# Swapping residues in an antibody against excisionase

The target is a bacterial excisionase: MTTERWASVEDVARHLGVAKDSVYRWIETRSLPAHKIRRLWKFQLSEVDEWVRAGGADAHDGAAKGGPR

The starting antibody Fv, numbered sequentially along each chain, is: VH: EVQLLESGGGVVQPGGSLRLSCAASGFTYDLFFSNWVRQAPGRGLEWVSAIFGGDADTYYADSVKGRFTISRDNSKNTLYLQMNSLRAEDTAVYYCAKDAYLPDDPDRVEHIIYWGQGTLVTVSS VL: DIVMTQSPLSLPVTPGEPASISCRSSQSLVFFDGYNLLDWYLQKPGQSPQLLIYLVSNRASGVPDRFSGSGSGTDFTLKISRVEAEDVGVYYCMQYVDDTLTFGQGTRLEIK

Predicted structure:
């Protein structure tokens, strides 16, 4: 069994290919799974990957709009 | 602009109770810690308690565990400290203090930035 | 429990001269991500505390560059290169590597 290491905001930003500001915003707006540890945001990349697979990164923050036309 | 205003201090007998309030304004989202910090007359600063705005997890100094309860009312943007079983050593000015990010910190580590003016609690026999 | 010990507790300084304040912790303040979780606060007479230095060495907004912080692990130092009258007050180090926060006892800086 491999113990998963804690990832930083920078690690998540690199992992997802986005800016750090997007990661911070998604904690607030899209429930990106995050843990506040010693006043820093830390992540488990396995939880982030599950959130991505559930559509968390694609469906909300200004991407999907309107009805079918 | 962030503003913090404490109230509810006063004189109380040992074994008594008191509830402190901290009215807060000037922020639009609250994924930060809110804190109570006290200072006995002529003494240094002592952190008392914190609550995290996200999941409302609470933290306490050993000196107050079991006696003090920190809470928030989100609808009033108000932080509370319920103090029970008060002792003479609880006599202090109590500050409400709010974490924030420094604008130039790219890693957004939060720090205690905003402080109220303090409210005096006196526990006298 | 992490104990924070400051030295000296009283620091009379001639204006224009340097000042140095030591802060020592009973345990390492290095978080597993490499940060040293140590801040400095100043409480001027009759005022609430204010953040002075964060993460060992970074000045908070509006803090003059005559203030500097250094150190790592268990030993930290705050320096003032040229003390001015407005620097009078009590200086506190604070750790937050634990889930409780601990201040040092404070160092009272006075003009002599």
């Amino acid at each position: 069994m491999t113990t998963e290491r804690w990832a930083s905001v920078e690690d998540v930003a690199r992992h997802l290919g986005v800016a750090k500001d997007s990661v911070y915003r998604w904690i607030e707006t899209r429930s990106l799974p995050a843990h506040k540890i010693r006043r820093l945001w830390k992540f488990q990349l396995s939880e982030v990957d599950e959130w991505v697979r559930a559509g968390g990164a694609d469906a909300h923050d200004g991407a999907a709009k309107g009805g079918p036309r | 602009e962030v503003q913090l205003l404490e109230s509810g201090g006063g004189v109380v007998q040992p074994g008594g109770s008191l509830r402190l309030s901290c009215a807060a304004s000037g922020f639009t989202y609250d994924l930060f810690f809110s804190n109570w910090v006290r200072q006995a007359p002529g003494r240094g600063l002592e952190w008392v308690s914190a609550i995290f705005g996200g999941d409302a997890d609470t933290y306490y100094a050993d000196s107050v565990k079991g006696r003090f309860t920190i809470s928030r009312d989100n609808s009033k943007n108000t932080l509370y400290l319920q103090m029970n079983s008060l002792r003479a050593e609880d006599t202090a000015v109590y500050y409400c203090a709010k974490d924030a990010y420094l604008p130039d910190d790219p890693d957004r580590v939060e720090h205690i930035i905003y402080w109220g003016q303090g409210t005096l609690v006196t526990v006298s026999s | 429990d992490i104990v924070m010990t400051q030295s000296p507790l009283s620091l009379p300084v001639t204006p224009g001269e340097p000042a140095s304040i030591s802060c020592r912790s009973s345990q390492s303040l290095v978080f597993f991500d490499g940060y040293n979780l140590l801040d400095w606060y100043l409480q001027k007479p009759g005022q609430s505390p204010q953040l002075l230095i964060y993460l060992v060495s970074n000045r908070a907004s509006g803090v003059p560059d005559r203030f500097s912080g250094s150190g790592s692990g268990t030993d930290f130092t705050l320096k003032i290169s040229r003390v001015e009258a407005e620097d009078v007050g009590v200086y506190y180090c604070m750790q937050y590597v634990d889930d409780t926060l601990t201040f040092g006892q404070g160092t009272r800086l006075e003009i002599k």

Every structure and outcome here is a computed prediction, with no experiment to confirm it.

## Step 1

Do proline in place of heavy Tyr29 and isoleucine in place of heavy Asn35, both in CDR-H1, improve predicted binding?

Result: No, they are roughly neutral. The starting design remains the template, the best design so far. Neither version settles convincingly on the target, so there are no contacts to compare.

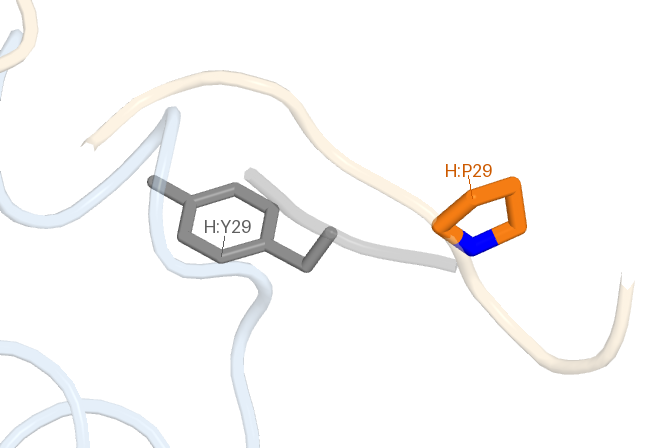
Proline in place of heavy Tyr29, old binder overlaid on the new pose, with the old side chain gray, the new orange and no target residue (blue) near enough to draw. In every panel, a dashed line is a polar contact in that particular model; a bond that most other predictions lack is treated as absent in the text.

## Step 2

Would a variant with glutamate in place of heavy Asp99 (CDR-H3) and tryptophan in place of light Asp33 (CDR-L1) beat the template?

Result: Probably not; it is predicted to fall short. One swap lengthens an acid and the other removes one, but the binding position is too uncertain to explain the loss.

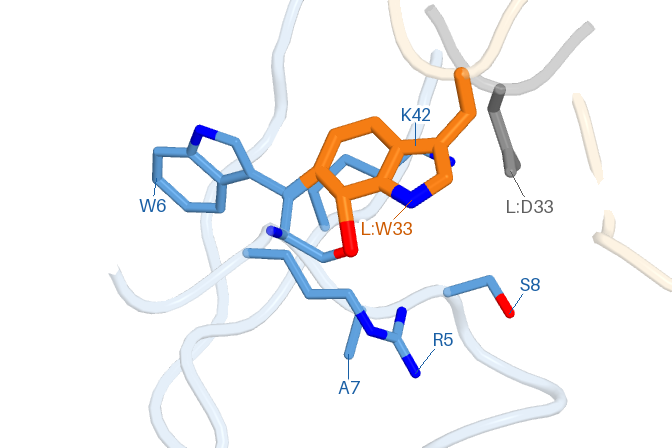
Tryptophan in place of light Asp33, with target Arg5, Trp6, Ala7, Ser8 and Lys42.

## Step 3

Is glutamate in place of heavy Asp99 favourable alongside aspartate in place of light Leu101 (CDR-L3)?

Result: No, the pair is predicted to be unfavourable. No dependable contacts emerge. The glutamate has now appeared in two setbacks, though never alone.

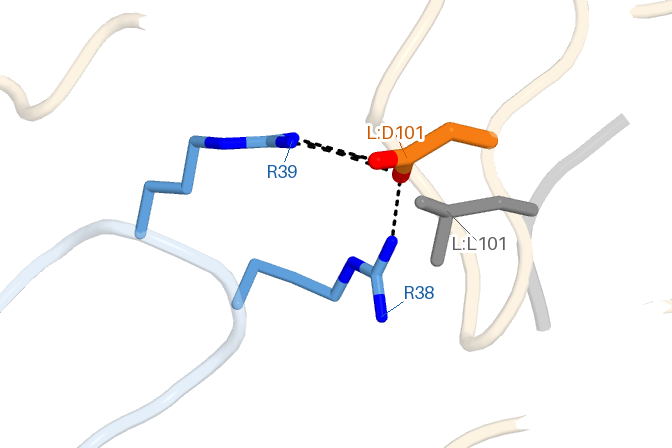
Aspartate in place of light Leu101, with target Arg38 and Arg39.

## Step 4

Might isoleucine in place of heavy Tyr29 and phenylalanine in place of heavy Val109 (CDR-H3) weaken binding?

Result: Yes, poorer binding is expected. Both new side chains are hydrophobic, but the model gives them no reliable place on the target.

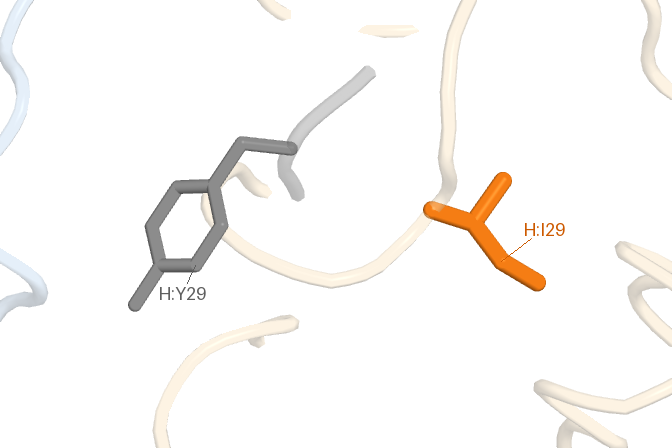
Isoleucine in place of heavy Tyr29, old binder overlaid on the new pose, with no target residue near enough to draw.

## Step 5

Do valine in place of heavy Phe33 (CDR-H1) and tryptophan in place of light Phe32 (CDR-L1) leave affinity intact?

Result: No, predicted affinity drops. One ring disappears and another grows, and with the docking still unresolved, the cause is unclear.

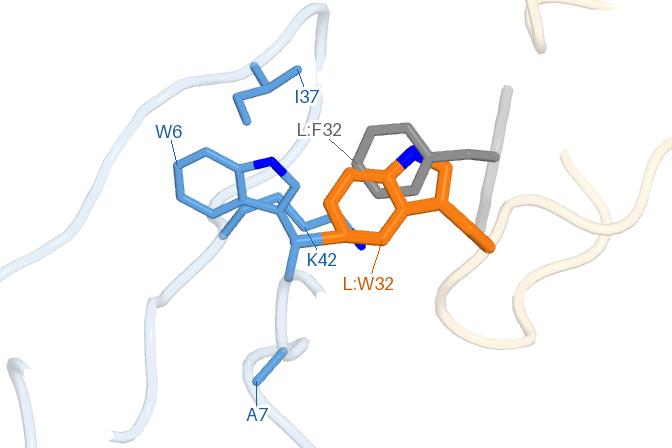
Tryptophan in place of light Phe32, with target Trp6, Ala7, Ile37 and Lys42.

## Step 6

With arginine in place of heavy Tyr29 and tyrosines in place of heavy Phe33 and Asp99, would the antibody bind less well?

Result: Yes, less well, according to the model. The heavy chain becomes more positive, but there are no trustworthy contacts to link this to the loss.

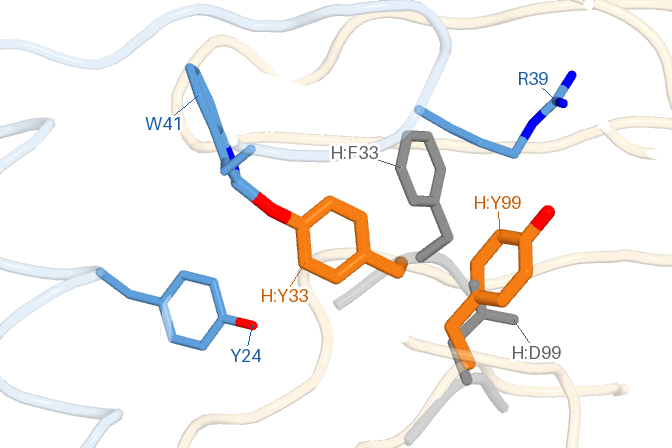
Tyrosines in place of heavy Phe33 and Asp99, old binder overlaid on the new pose, with target Tyr24, Arg39 and Trp41.

## Step 7

Do asparagine in place of heavy Asp99 and aspartate in place of heavy Pro106 improve binding?

Result: No, predicted binding worsens. Moving a negative charge along CDR-H3 leaves the placement uncertain, and the starting design is still the template.

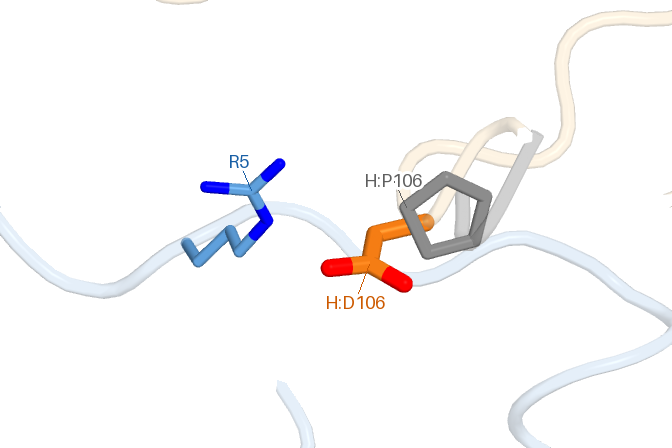
Aspartate in place of heavy Pro106, old binder overlaid on the new pose, with target Arg5.

## Step 8

Would leucine in place of heavy Arg108 (CDR-H3) and serine in place of light Asp98 (CDR-L3) beat the template?

Result: Most likely, yes; better binding is predicted, and this becomes the template. A credible pose appears for the first time. Heavy Leu108 rests against target Val9 and Lys20, while light Ser98 only grazes target Arg38. Leucine plausibly suits the valine and the lysine's hydrocarbon stem, whereas arginine would bring like charges together. The serine may also contribute.

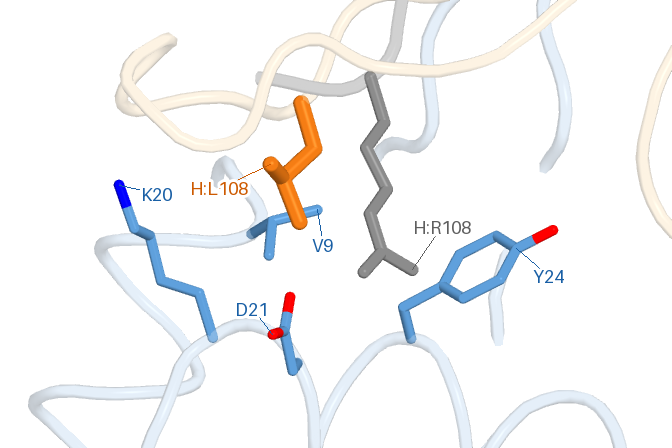
Leucine in place of heavy Arg108, with target Val9, Lys20, Asp21 and Tyr24.

## Step 9

In the light chain, are tyrosine in place of Phe31, tryptophan in place of Tyr96 and valine in place of Ser98 favourable?

Result: No, they are predicted to be unfavourable, and the pose becomes unreliable. In the template, light Phe31 (CDR-L1) lies against target Ile37, Arg38 and Leu40, and light Tyr96 (CDR-L3) against target Arg39. All three swaps add bulk, which may crowd this stretch.

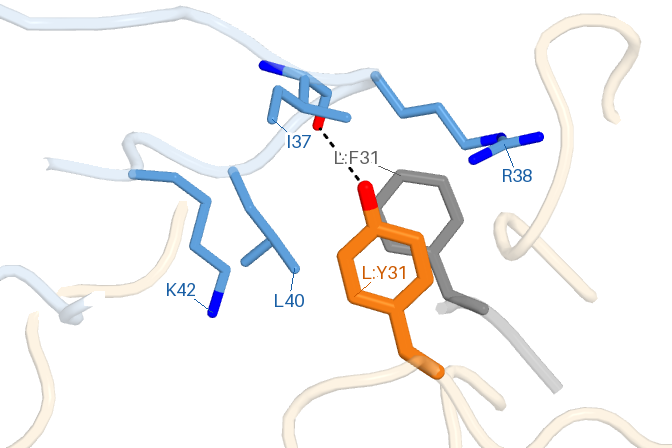
Tyrosine in place of light Phe31, with target Ile37, Arg38, Leu40 and Lys42.

## Step 10

Might methionine in place of heavy Leu31, phenylalanine in place of heavy Pro106 and tryptophan in place of light Leu101 weaken binding?

Result: Yes, poorer binding is expected, again without a dependable pose. The template's heavy Leu31 (CDR-H1) nestles against target Tyr24, Ile27 and Trp41, its light Leu101 meets target Arg39, and its heavy Pro106 skims target Glu10 and Lys20. The replacements may fit these spots less well, but their effects cannot be separated.

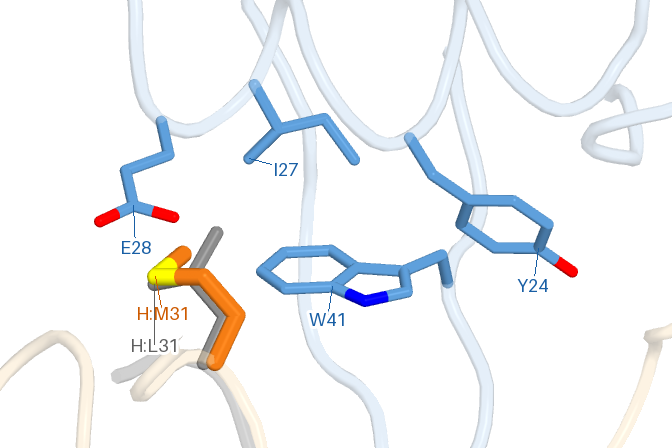
Methionine in place of heavy Leu31, with target Tyr24, Ile27, Glu28 and Trp41.

## Step 11

Do asparagine in place of heavy Asp30 (CDR-H1) and phenylalanine in place of light Leu37 (CDR-L1) leave affinity unchanged?

Result: No, predicted affinity increases, and both swaps join the template. Heavy Asp30 sits close to the like charge of target Glu28; neutral asparagine touches it lightly and probably relieves the repulsion. Light Phe37, like the leucine, only brushes target Leu40.

Other contacts shift too. Heavy Tyr29 and Leu108 now reach target Tyr24, light Phe32 takes over from Phe31 on target Leu40, and light Asp33 stops resting against target Lys42.

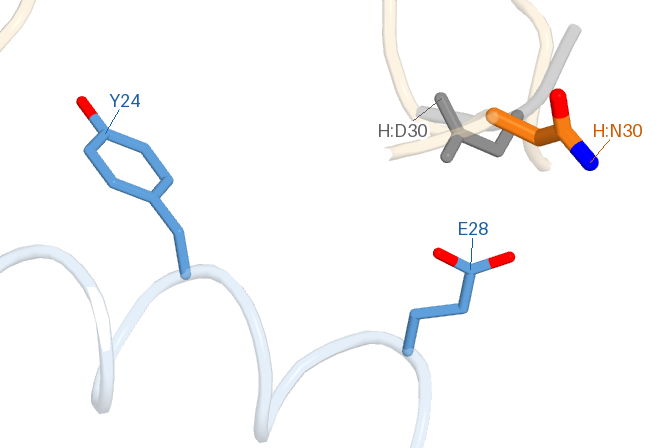
Asparagine in place of heavy Asp30, with target Tyr24 and Glu28.

## Step 12

Would tryptophan in place of heavy Ala50 (CDR-H2) and glutamine in place of heavy Pro106 make the antibody bind less well?

Result: Yes, weaker binding is predicted. Proline lies against target Glu10 and shares a backbone hydrogen bond with it, whereas glutamine only grazes target Ser8 and Glu10. That lost bond may matter. Tryptophan, despite its size, makes no more than alanine's faint contact with target Arg39.

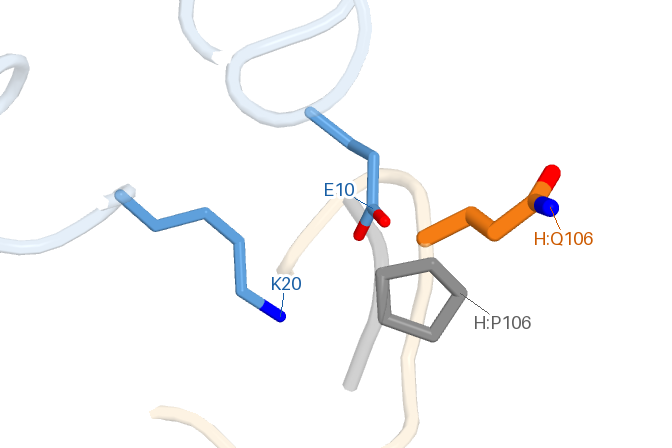
Glutamine in place of heavy Pro106, with target Glu10 and Lys20.

## Step 13

Do tyrosine in place of heavy Phe33, aspartate in place of heavy Pro106 and serine in place of light Tyr96 improve binding?

Result: Yes, the model prefers this variant, making it the template. Heavy Tyr33 keeps phenylalanine's contact with target Arg39 and hydrogen-bonds to target Lys36. Heavy Asp106 extends the backbone hydrogen bonding from target Glu10 to Ser8 and Val9, and heavy Leu108 gains a backbone bond with target Trp41.

These bonds may outweigh the costs: heavy Asp106 nears the like charge of target Glu10, light Ser96 hardly reaches target Arg39, and heavy Glu110 loses its salt bridge to target Lys36. Both heavy swaps appeared in earlier losing variants, so context seems to matter.

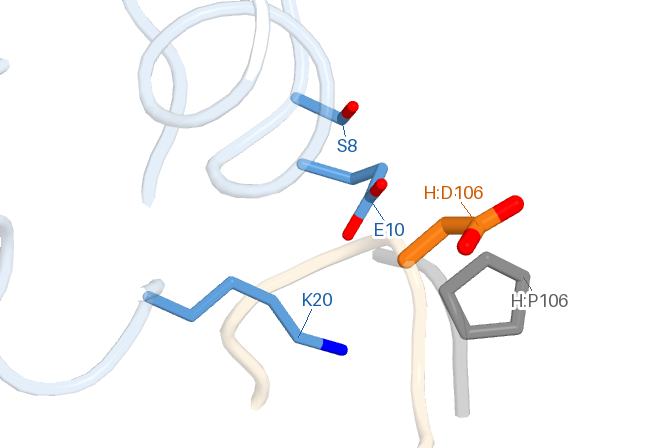
Aspartate in place of heavy Pro106, with target Ser8, Glu10 and Lys20.

## Step 14

Would valine in place of heavy Thr28, tryptophan in place of light Phe37 and valine in place of light Ser96 beat the template?

Result: No, the variant is predicted to fall far short, and its placement becomes uncertain. In the template, heavy Thr28 has no consistent target contact, light Ser96 skims target Arg39, and light Phe37 sits against target Leu40. Tryptophan may be too large there, though either valine could also be responsible.

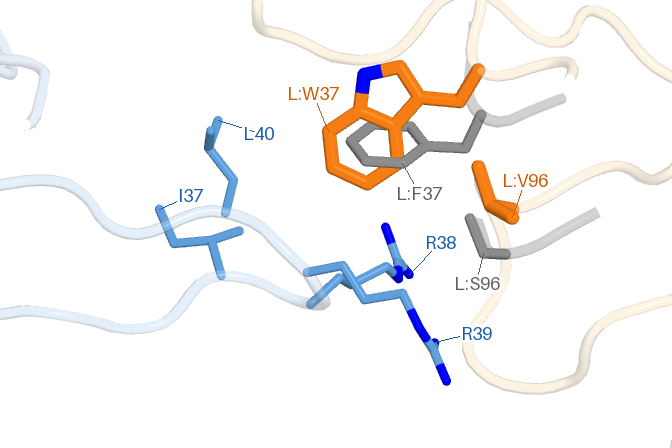
Tryptophan in place of light Phe37 and valine in place of light Ser96, with target Ile37, Arg38, Arg39 and Leu40.

## Step 15

Are valine in place of heavy Phe52 (CDR-H2) and leucine in place of light Phe32 favourable?

Result: No, they are predicted to be unfavourable. Heavy Val52 keeps target Lys36 but loses Trp41. Light Leu32 keeps target Ile37 and Leu40 but loses Trp6 and Lys42. The smaller side chains apparently cover too little surface. Heavy Glu110 regains its salt bridge to target Lys36, while heavy Tyr33 loses its hydrogen bond there.

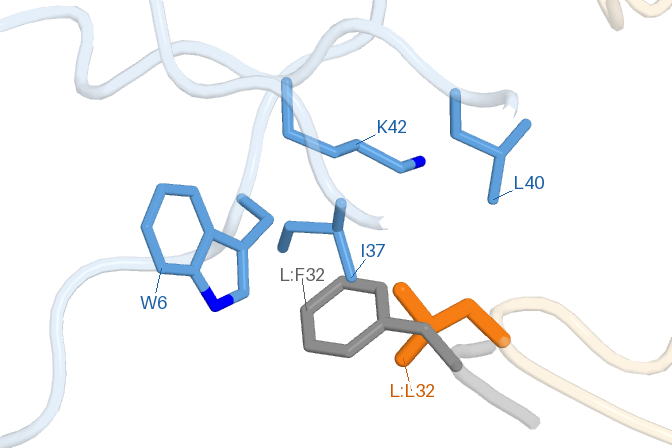
Leucine in place of light Phe32, with target Trp6, Ile37, Leu40 and Lys42.

## Step 16

Might leucine in place of heavy Phe32 (CDR-H1) and glutamates in place of heavy Asp105 and Asp107 (CDR-H3) weaken binding?

Result: No, binding is expected to improve, and all three swaps are kept. Heavy Leu32 gives up phenylalanine's contact with target Trp41. Heavy Glu105 retains a backbone hydrogen bond to target Lys20, and heavy Glu107 keeps target Ser8 and the Lys42 salt bridge but leaves Leu40.

The gain may be indirect: heavy Asn30 now hydrogen-bonds to target Glu28, and heavy Tyr101 to target Trp41. However, heavy Tyr33, Asp106 and Glu110 each lose a hydrogen bond, so the contacts offer only a partial explanation.

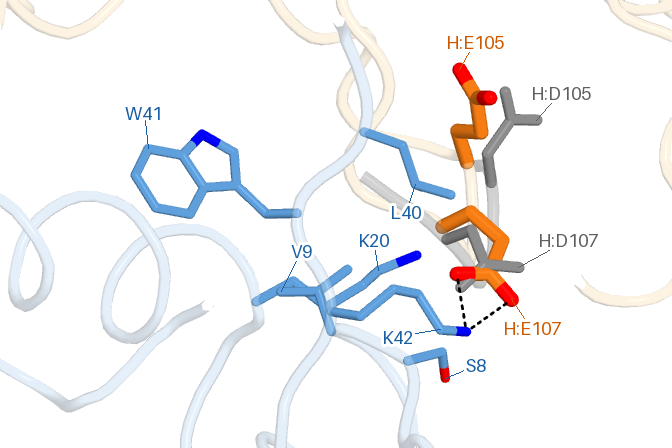
Glutamates in place of heavy Asp105 and Asp107, with target Ser8, Val9, Lys20, Leu40, Trp41 and Lys42.

## What the predictions favour

The best design combines the swaps from steps 8, 11, 13 and 16: VH: EVQLLESGGGVVQPGGSLRLSCAASGFTYNLLYSNWVRQAPGRGLEWVSAIFGGDADTYYADSVKGRFTISRDNSKNTLYLQMNSLRAEDTAVYYCAKDAYLPDEDELVEHIIYWGQGTLVTVSS VL: DIVMTQSPLSLPVTPGEPASISCRSSQSLVFFDGYNFLDWYLQKPGQSPQLLIYLVSNRASGVPDRFSGSGSGTDFTLKISRVEAEDVGVYYCMQSVSDTLTFGQGTRLEIK

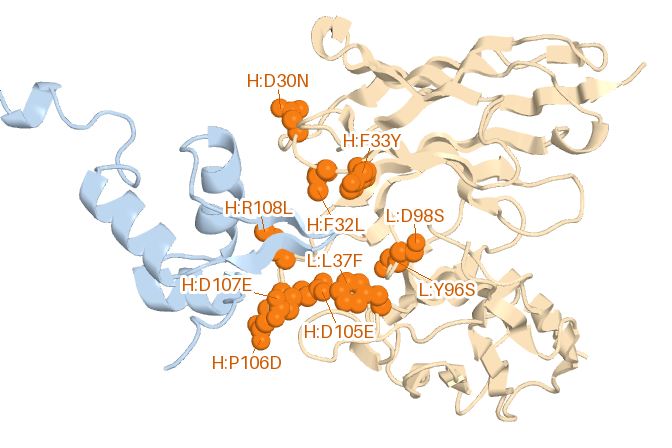
The final complex, with the target pale blue, the binder pale orange and side chains that differ from the start as orange spheres.

This design is predicted to bind far better than the start, with moderate confidence in its interface. Because swaps always come in groups, preferences at single positions are inferences.

The predictions favour hydrophobic cover on two patches. Heavy Leu108, Tyr101, Tyr29 and Leu31 share target Val9, Tyr24, Ile27 and Trp41. Light Phe31, Phe32 and Phe37 share target Trp6, Ile37 and Leu40.

They also favour acids opposite the target's basic residues. Heavy Asp106 pairs with target Lys20, heavy Glu110 with Lys36, light Asp99 with Arg38, heavy Asp99 with Arg39, and both heavy Glu107 and light Asp33 with Lys42. Opposite target Glu28, a neutral hydrogen-bonding side chain such as heavy Asn30 is preferred. The CDR-H3 backbone bonds to target Val9, Glu10, Arg39 and Trp41, so its shape looks worth preserving.

The predictions argue against arginine at heavy 108, an acid at heavy 30, replacing heavy Asp99, and shrinking heavy Phe52 together with light Phe32. Extra bulk also warrants caution, since every variant that introduces a tryptophan is predicted to bind worse than its template.